The target is a putative acetyltransferase from Pediococcus.

Target sequence: MKSTKNITILPATASDNSELAEIYLQSRIATFSWVKNPQSTDFIRDSKDEFILKAILDNRIVGFLSFYSQENFIHLLFIDPAYIHFGIGSQLLSAIRQLATAPVTLNCVRQNHDALAFYKTKGFKIVGKSLWKSPAYYTLMDTKKEDYPLLG

Starting minibinder sequence: SKYLEEALEVLKVADKIEAEVKENGKISPKTIAEFRKLDEKFKGSDNPVFKYVDDIEEAKEAIKKQEALEAQ

This is the structural model for those sequences.
């Protein structure tokens, strides 16, 4: 792994919403072909009442993770497409593991092969799936318990 | 963990159901029996995977629909 730039992970606040919504919109337009007609208002709807971590690089938000903390469930993980090779996803995942009280779970659309490969590399395992829902998804569970300080 | 192993038991039967419907248009009696044993086994479970995966509910609905059609 090449030397990484300084990525800072922080909790997001309401003042970040405009910038986060733009990342969410542009990422879904650019790489999420199964999403029809993404809207600038989708971020607020989809992240409502969730805990959000932002990733900052070059004084900009370059990615975020939205989390149901009561359920230890990752709802959203989005990286600015221009920054996908900087290890931002790994750092967001590492940060949420520091805060989680149980191994995290998530749903990942089956068409999102890059995300599935990322999670499998990080120690997640497929533990469930939709059968006939559209878009079809897998449910993944993190098996790397040693990376969770609050679990012991 | 126990939760991981339980989820994998259900996934194995969900895979069978999906494959049988795709290949034959219906679920075999053997697979229905397997599913019903797991559904009873995990009734009221606190396994967090079962909160976010739909395969149990979708399987129940498919079996109910198939049995209703077969009873006509």
């Amino acid at each position: 792994m090449k030397s990484t730039k300084n990525i800072t992970i922080l909790p997001a606040t309401a003042s970040d919403n405009s910038e986060l919504a733009e990342i969410y919109l542009q990422s879904r337009i650019a790489t999420f072909s199964w999403v029809k007609n993404p809207q600038s208002t989708d971020f607020i709807r989809d992240s409502k009442d969730e805990f959000i971590l932002k990733a900052i690089l070059d004084n900009r938000i370059v990615g975020f993770l939205s989390f149901y903390s009561q359920e230890n469930f990752i709802h959203l993980l989005f990286i600015d497409p221009a920054y996908i090779h900087f290890g931002i996803g790994s750092q967001l995942l590492s940060a949420i593991r520091q805060l989680a009280t149980a191994p995290v779970t998530l749903n990942c659309v089956r068409q999102n092969h890059d995300a599935l490969a990322f999670y499998k590399t990080k120690g997640f395992k497929i533990v469930g799936k939709s059968l006939w829902k559209s878009p079809a998804y897998y449910t993944l569970m993190d098996t790397k318990k040693e990376d969770y300080p609050l679990l012991g | 963990s126990k939760y991981l192993e339980e989820a994998l038991e259900v996934l194995k039967v969900a895979d069978k159901i999906e494959a049988e419907v795709k290949e034959n248009g219906k679920i075999s009696p053997k697979t229905i029996a397997e599913f019903r044993k797991l559904d009873e086994k995990f009734k009221g479970s606190d396994n967090p995977v079962f909160k976010y995966v739909d395969d149990i509910e979708e399987a129940k609905e498919a079996i109910k629909k198939q049995e209703a059609l077969e009873a006509q």

All structures here, and all verdicts on whether binding rises, falls or holds, come from computation rather than measurement.

## Trial 1: Glu18→Arg

Glu18, in the binder's first helix, forms salt bridges with the target's Arg110 and Lys129. With Arg in its place, the modelled interaction gets much weaker. The binder can no longer be placed reliably, probably because a positive charge now faces positive partners. The starting design remains the parent, the best design so far and the base for the next swap.

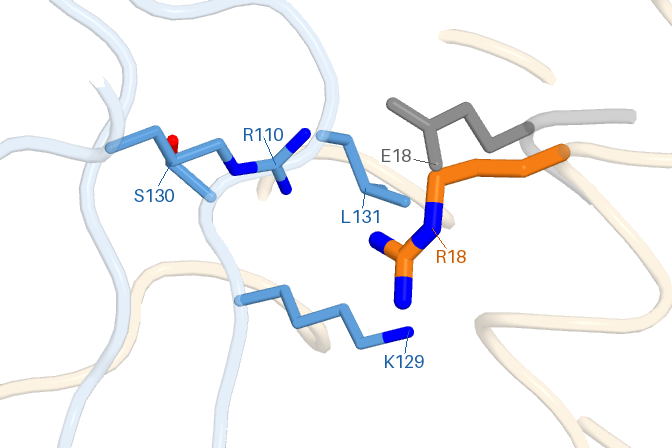
Glu18→Arg near the target's Arg110 and Lys129, with the old side chain gray, the new one orange and target residues blue. Here and below, any dashes link polar atoms that lie close in one sampled model; only those that persist from model to model count as bonds in the text.

## Trial 2: Val21→Ile, Asp54→Phe, Glu58→Arg

Val21, in helix 1, rests against the target's Trp132. In helix 4, Asp54 pairs with target Lys133 and hydrogen-bonds to Tyr137, while Glu58 hydrogen-bonds to the backbone of the target's Leu131–Lys133 loop. The combination is predicted to be severely damaging and is dropped. No trustworthy complex emerges. Arg cannot accept hydrogen bonds as Glu does, which may matter, but the swaps cannot be judged separately.

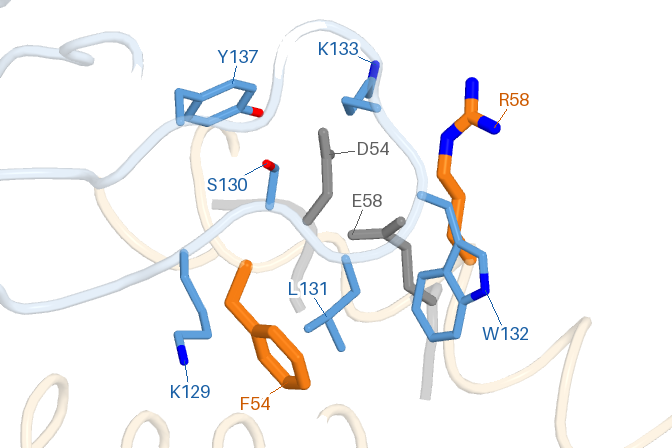
Glu58→Arg and Asp54→Phe, with target residues Lys129 through Lys133 and Tyr137.

## Trial 3: Leu4→Val, Tyr52→His, Asp54→Ala

Leu4, in helix 1, only grazes the target around Val127 and Met141. Tyr52, in helix 3, lies against target Glu71 and Phe73, and Asp54 engages Lys133 and Tyr137. Together the swaps are predicted to boost binding, and this design becomes the parent.

Val4 settles against the target's Val127, His52 adds a hydrogen bond to Glu71, and Ala54 touches Ser130 and Lys133. Binder Asp55 gains hydrogen bonds to the target's Lys129 backbone. A closer fit may outweigh losses such as the salt bridges from binder positions 51 and 54, though no single swap can take the credit.

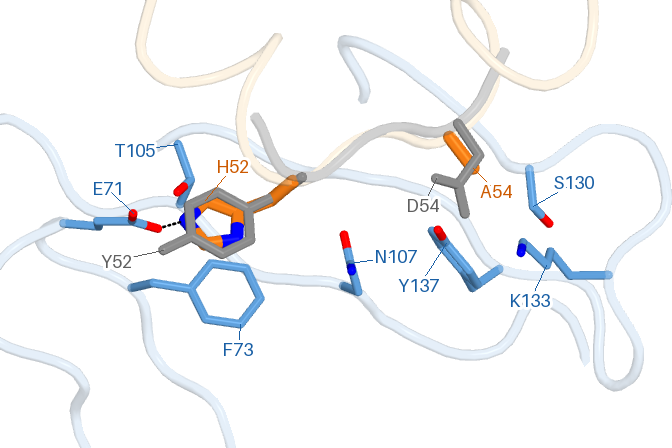
Tyr52→His and Asp54→Ala, with target residues including Glu71, Phe73, Ser130 and Lys133.

## Trial 4: Val53→Gln

Val53, in the loop between helices 3 and 4, contacts the target's Gly128, Lys129 and Thr139. Gln is predicted to be tolerated, with no clear gain, so the parent stays. The new side chain only brushes target Val127 and Gly128, suggesting that the valine's contacts contribute little overall.

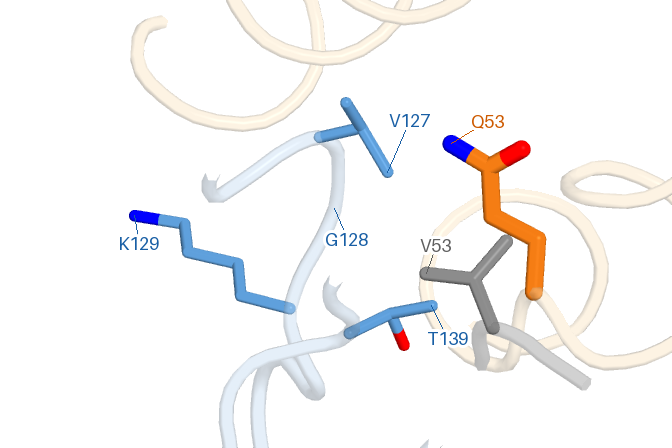
Val53→Gln beside the target's Val127, Gly128, Lys129 and Thr139.

## Trial 5: Tyr3→Gln, Lys51→Arg, Ala54→Ser

Tyr3, in helix 1, touches the target's Met141; Lys51, in helix 3, touches Glu71; and Ala54 meets Ser130 and Lys133. The modelled interaction is essentially unchanged, and the parent is kept. Gln3 still reaches target Met141, Arg51 forms a salt bridge with Glu71, and Ser54 hydrogen-bonds to Tyr137. New polar bonds need not pay off, perhaps because they replace equally good bonds to water.

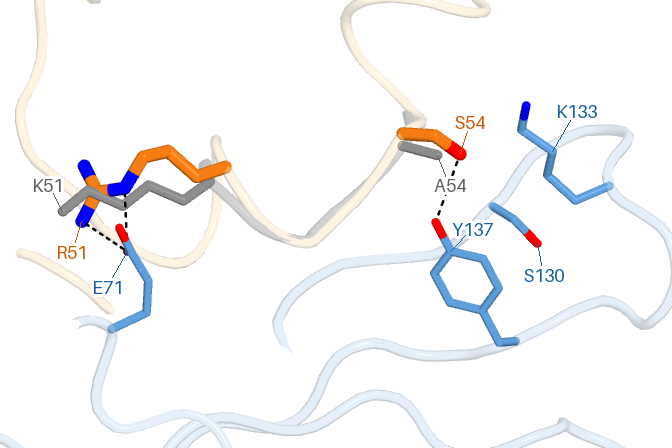
Ala54→Ser and Lys51→Arg, with the target's Glu71, Ser130, Lys133 and Tyr137.

## Trial 6: Ala14→Glu

Ala14, in helix 1, makes only glancing contact with the target's Lys129 and Leu131. The swap is strongly disfavored by the calculation and is discarded. Glu14 skims target Leu131 without pairing with Lys129, and binder His52 loses its hydrogen bond to target Glu71. The larger side chain may disturb how the binder sits, with an unpaired charge adding to the cost.

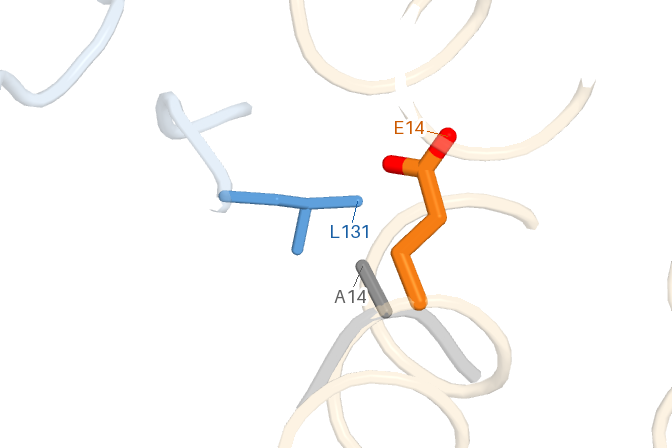
Ala14→Glu next to the target's Leu131.

## Trial 7: Val53→Ala

The parent's Val53 lies over the target's Gly128, Lys129 and Thr139. With Ala there, the modelled interaction gets stronger, and the swap is carried forward. Ala53 has no persistent target contact in this model, and although binder Ala54 now reaches target Tyr137, several other contacts disappear. The contacts do not explain the gain; possibly a small residue lets the binder's loop settle more easily than Val or Gln does.

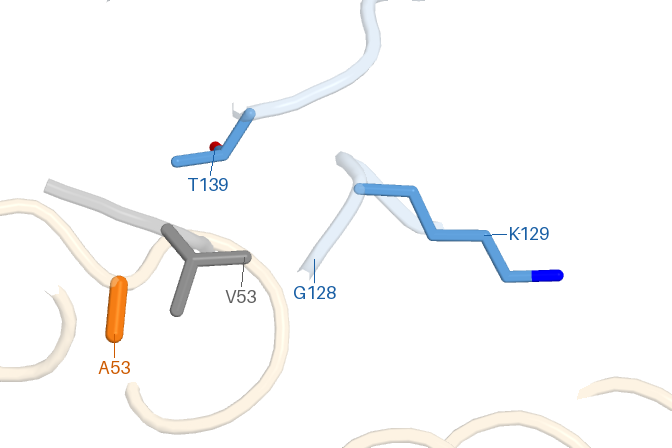
Val53→Ala beside the target's Gly128, Lys129 and Thr139.

## Trial 8: Lys51→Ala

Lys51 leans against the target's Glu71. Shortening it to Ala leaves predicted binding about level, and the parent stands. The contact vanishes and nothing replaces it, so a positive charge here seems dispensable, consistent with the lack of gain when Arg was part of trial 5.

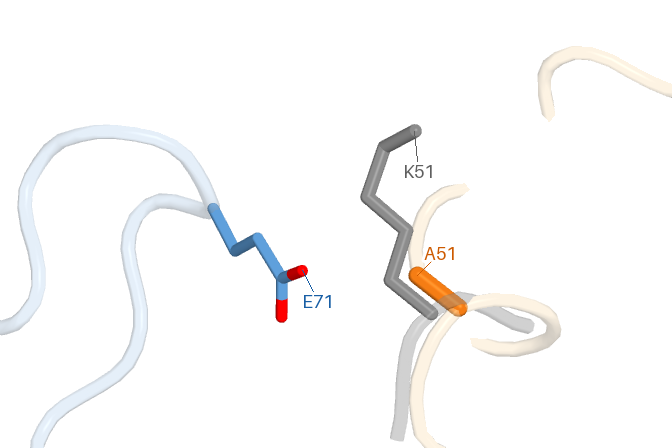
Lys51→Ala near the target's Glu71.

## Trial 9: Ala7→Met, Leu11→Glu, Lys51→Ala

In helix 1, Ala7 sits against the target's Val127 and Leu11 covers Gly128 and Lys129; Lys51 touches Glu71. This set is computed to be unfavorable and is not kept. Met7 and Glu11 both meet target Val127, while binder Val4 loses its hold there. Since Lys51→Ala alone was neutral, suspicion falls on extra bulk at position 7, a charge against a nonpolar surface at position 11, or both.

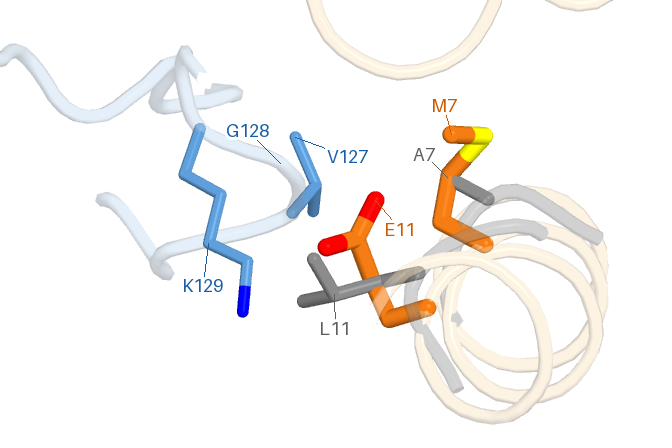
Leu11→Glu and Ala7→Met along the target's Val127, Gly128 and Lys129.

## Trial 10: Glu58→Gln

Glu58 nestles against the target's Leu131, Trp132 and Lys133, hydrogen-bonding to their backbone. The swap is predicted to diminish binding, so Glu stays. Gln58 keeps the bonds to target Leu131 and Trp132 but lets go of Lys133. The side chains are nearly the same shape, so the likely difference is chemical: a charged carboxylate accepts hydrogen bonds from backbone NH groups through either oxygen, whereas Gln trades one oxygen for a donor.

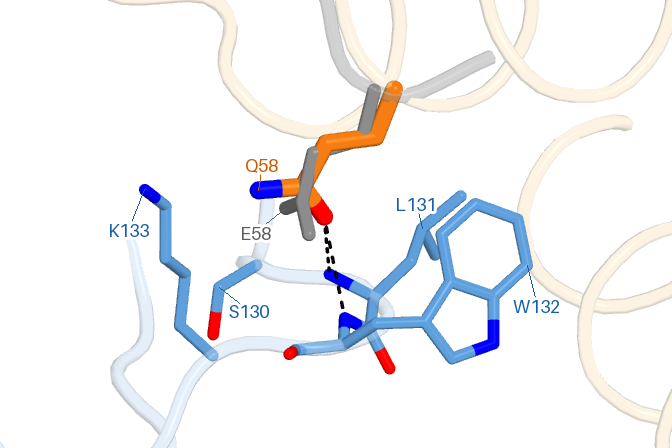
Glu58→Gln at the target's Ser130–Lys133 loop.

## Trial 11: Ala59→Leu

Ala59, in helix 4, is just within reach of the target's Leu131. The calculation neither favors nor disfavors Leu, and the parent is retained. Leu59 makes fuller contact with target Leu131, while small contacts elsewhere come and go. There appears to be room for it, but little reward for filling the space.

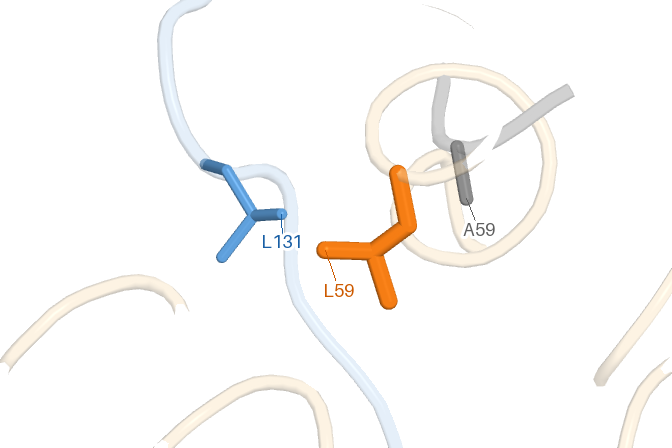
Ala59→Leu beside the target's Leu131.

## Trial 12: Glu18→His

In the current parent, Glu18 forms a salt bridge with the target's Lys129 and touches Leu131. The modelled interaction gets weaker with His, which is set aside. His18 hydrogen-bonds to the target's Leu131 backbone and contacts Trp132, but the salt bridge is gone and binder Ile17 slips off Trp132. Together with trial 1, this suggests that charge matters here: negative does best, a mostly neutral residue worse, and positive worst.

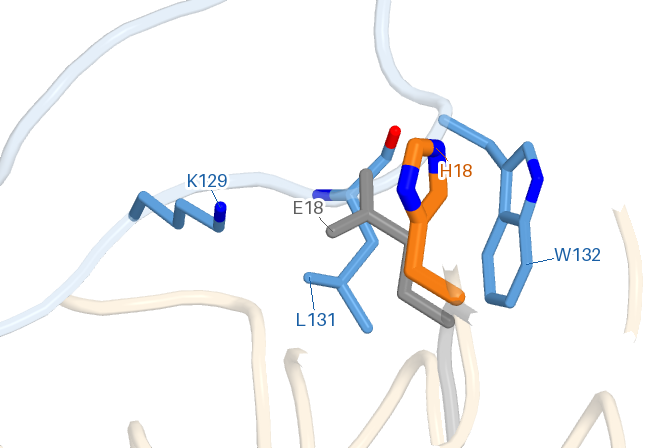
Glu18→His among the target's Lys129, Leu131 and Trp132.

## Trial 13: Leu11→His, Val49→Leu, Ala59→Phe

Leu11 lies on the target's Gly128 and Lys129, Val49 in helix 3 contacts Val127 and Met141, and Ala59 grazes Leu131. These swaps are computed to be highly unfavorable, and the parent is unchanged. The model finds no dependable binding arrangement. Crowding or a more polar residue at position 11 could be responsible, but no swap is tested alone.

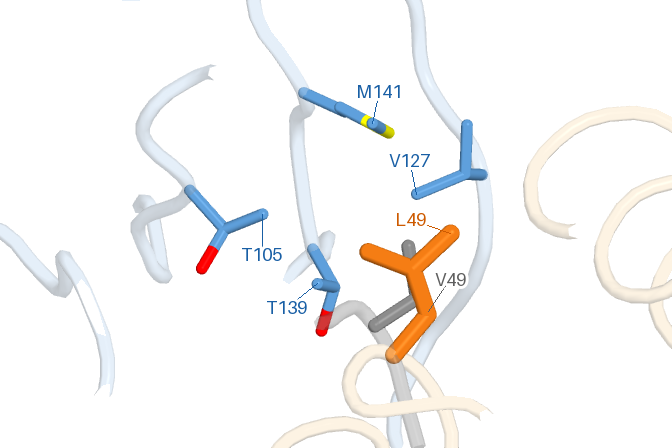
Val49→Leu, with the target's Thr105, Val127, Thr139 and Met141.

## Trial 14: Ala7→Phe

Ala7 rests its methyl group on the target's Val127. Phe is predicted to diminish binding sharply and is not adopted. The ring reaches target Val127 and Met141, but binder Val4 loses Val127, and the distant Glu58 loses its bond to the target's Lys133 backbone. A bulky residue probably wedges helix 1 away from the target's strand. Met7 in trial 9 was likewise accompanied by the loss of Val4's contact.

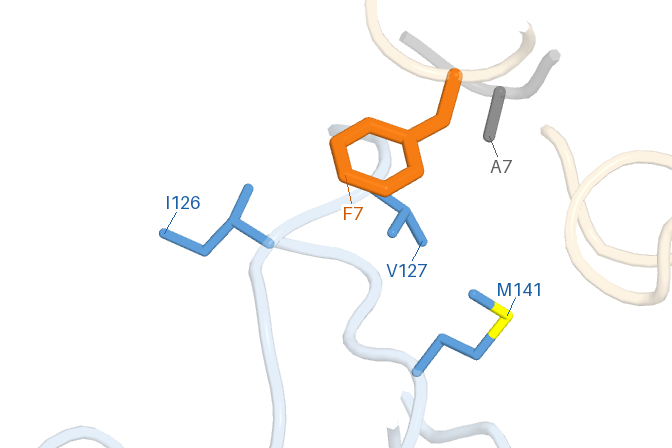
Ala7→Phe against the target's Ile126, Val127 and Met141.

## Trial 15: Ala14→Leu

Ala14 lightly touches the target's Leu131. The swap is disfavored by the calculation, and Ala remains. Leu14 does press against target Leu131, but binder His52 again loses its hydrogen bond to Glu71, and Ala54 leaves Ser130. Because both Leu and Glu do worse than Ala, size is the likely shared problem, with charge perhaps explaining Glu's larger penalty.

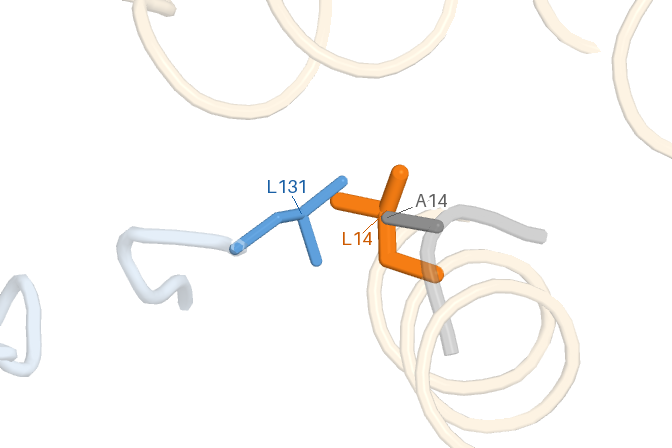
Ala14→Leu next to the target's Leu131.

## Trial 16: Lys12→Ala

Lys12, in helix 1, has no lasting contact with the target. Replacing it with Ala is predicted to be advantageous, and this design becomes the parent. Ala12 does not engage the target either, but binder Leu11 regains target Val127, Glu18 regains its salt bridge to Arg110, and His52 recovers a backbone hydrogen bond with Asn107, while a few other contacts lapse. The effect is presumably indirect: Ala may steady the helix, or removing a positive charge may ease the approach to the target's Arg110 and Lys129.

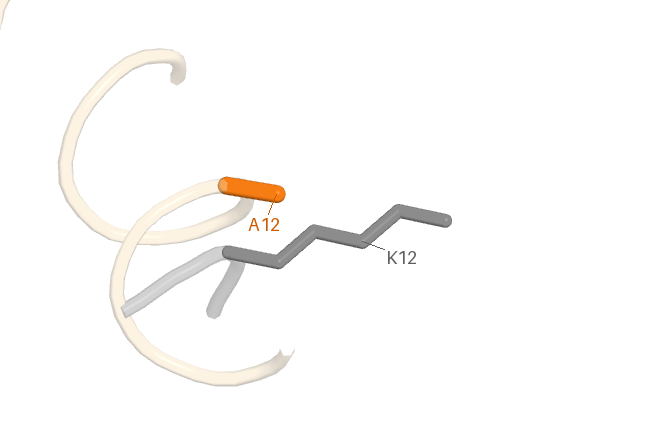
Lys12→Ala, with no target residue close enough to be drawn.

## Trial 17: Val4→Met

Val4 contacts the target's Val127 and Met141. Met is predicted to be tolerated without improving on it, so the parent holds. Met4 keeps those contacts and extends to target Thr143, while binder Pro48 loses Met141. The gain and loss may simply cancel.

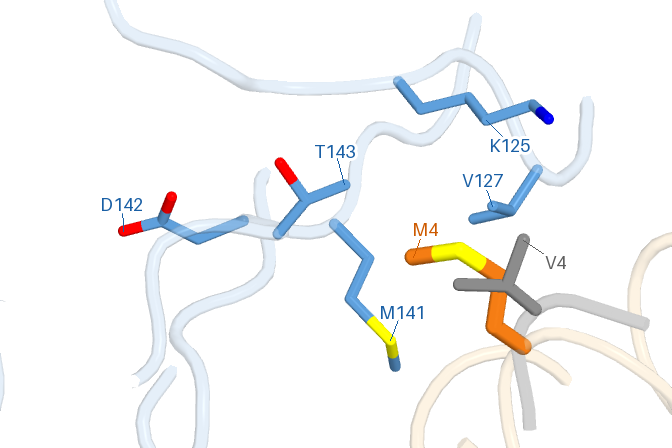
Val4→Met near the target's Val127, Met141 and Thr143.

## What the target wants

The best design is the one from trial 16, carrying Leu4→Val, Lys12→Ala, Tyr52→His, Val53→Ala and Asp54→Ala. Its modelled interaction is much stronger than the starting design's, and its interface is predicted with confidence.

Final sequence: SKYVEEALEVLAVADKIEAEVKENGKISPKTIAEFRKLDEKFKGSDNPVFKHAADIEEAKEAIKKQEALEAQ

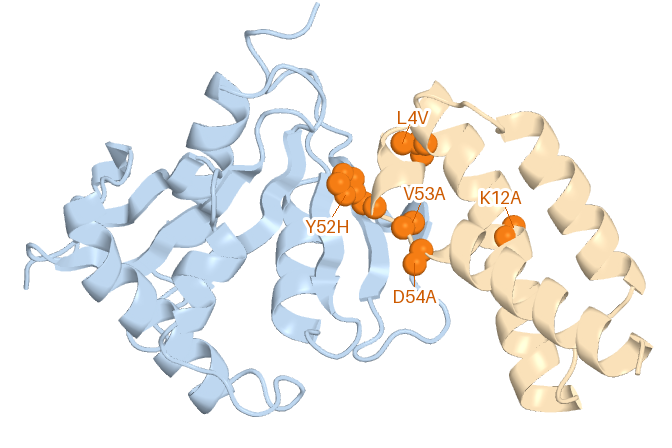
The whole final complex, with the target pale blue, the binder pale orange and the side chains that differ from the start as orange spheres.

The predictions most clearly favor Glu at binder positions 18 and 58. Glu18 complements the target's Arg110 and Lys129, with binder Asp15 also pairing with Lys129, and Glu58 grips the backbone of the target's Leu131–Lys133 loop. Binder Ile17, Val21 and Ala62 provide nonpolar contact with that loop's Trp132, though none was varied alone.

Along the target's strand around Val127, the predictions favor a close, nonpolar fit from binder Val4, Ala7, Leu8, Leu11 and Val49. Positions 7 and 14 do best with Ala among the residues tried. Polar replacements for Leu11 appear only in disfavored combinations, so their cost is suspected rather than isolated.

Around the binder's loop between helices 3 and 4, the calculation favors Ala53, and His52 and Ala54 as part of a combination. In the final model, His52 hydrogen-bonds to the target's Glu71, while binder residues 52 to 55 make backbone hydrogen bonds involving target Asn107, Lys129, Tyr137 and Thr139. Away from the contact surface, Ala is favored over Lys at binder position 12, and positions 4, 51 and 59 allow some variation.

The predictions argue against removing or reversing the negative charge at binder positions 18 and 58, and against adding bulk at 7 or 14, even when the larger side chain touches more of the target.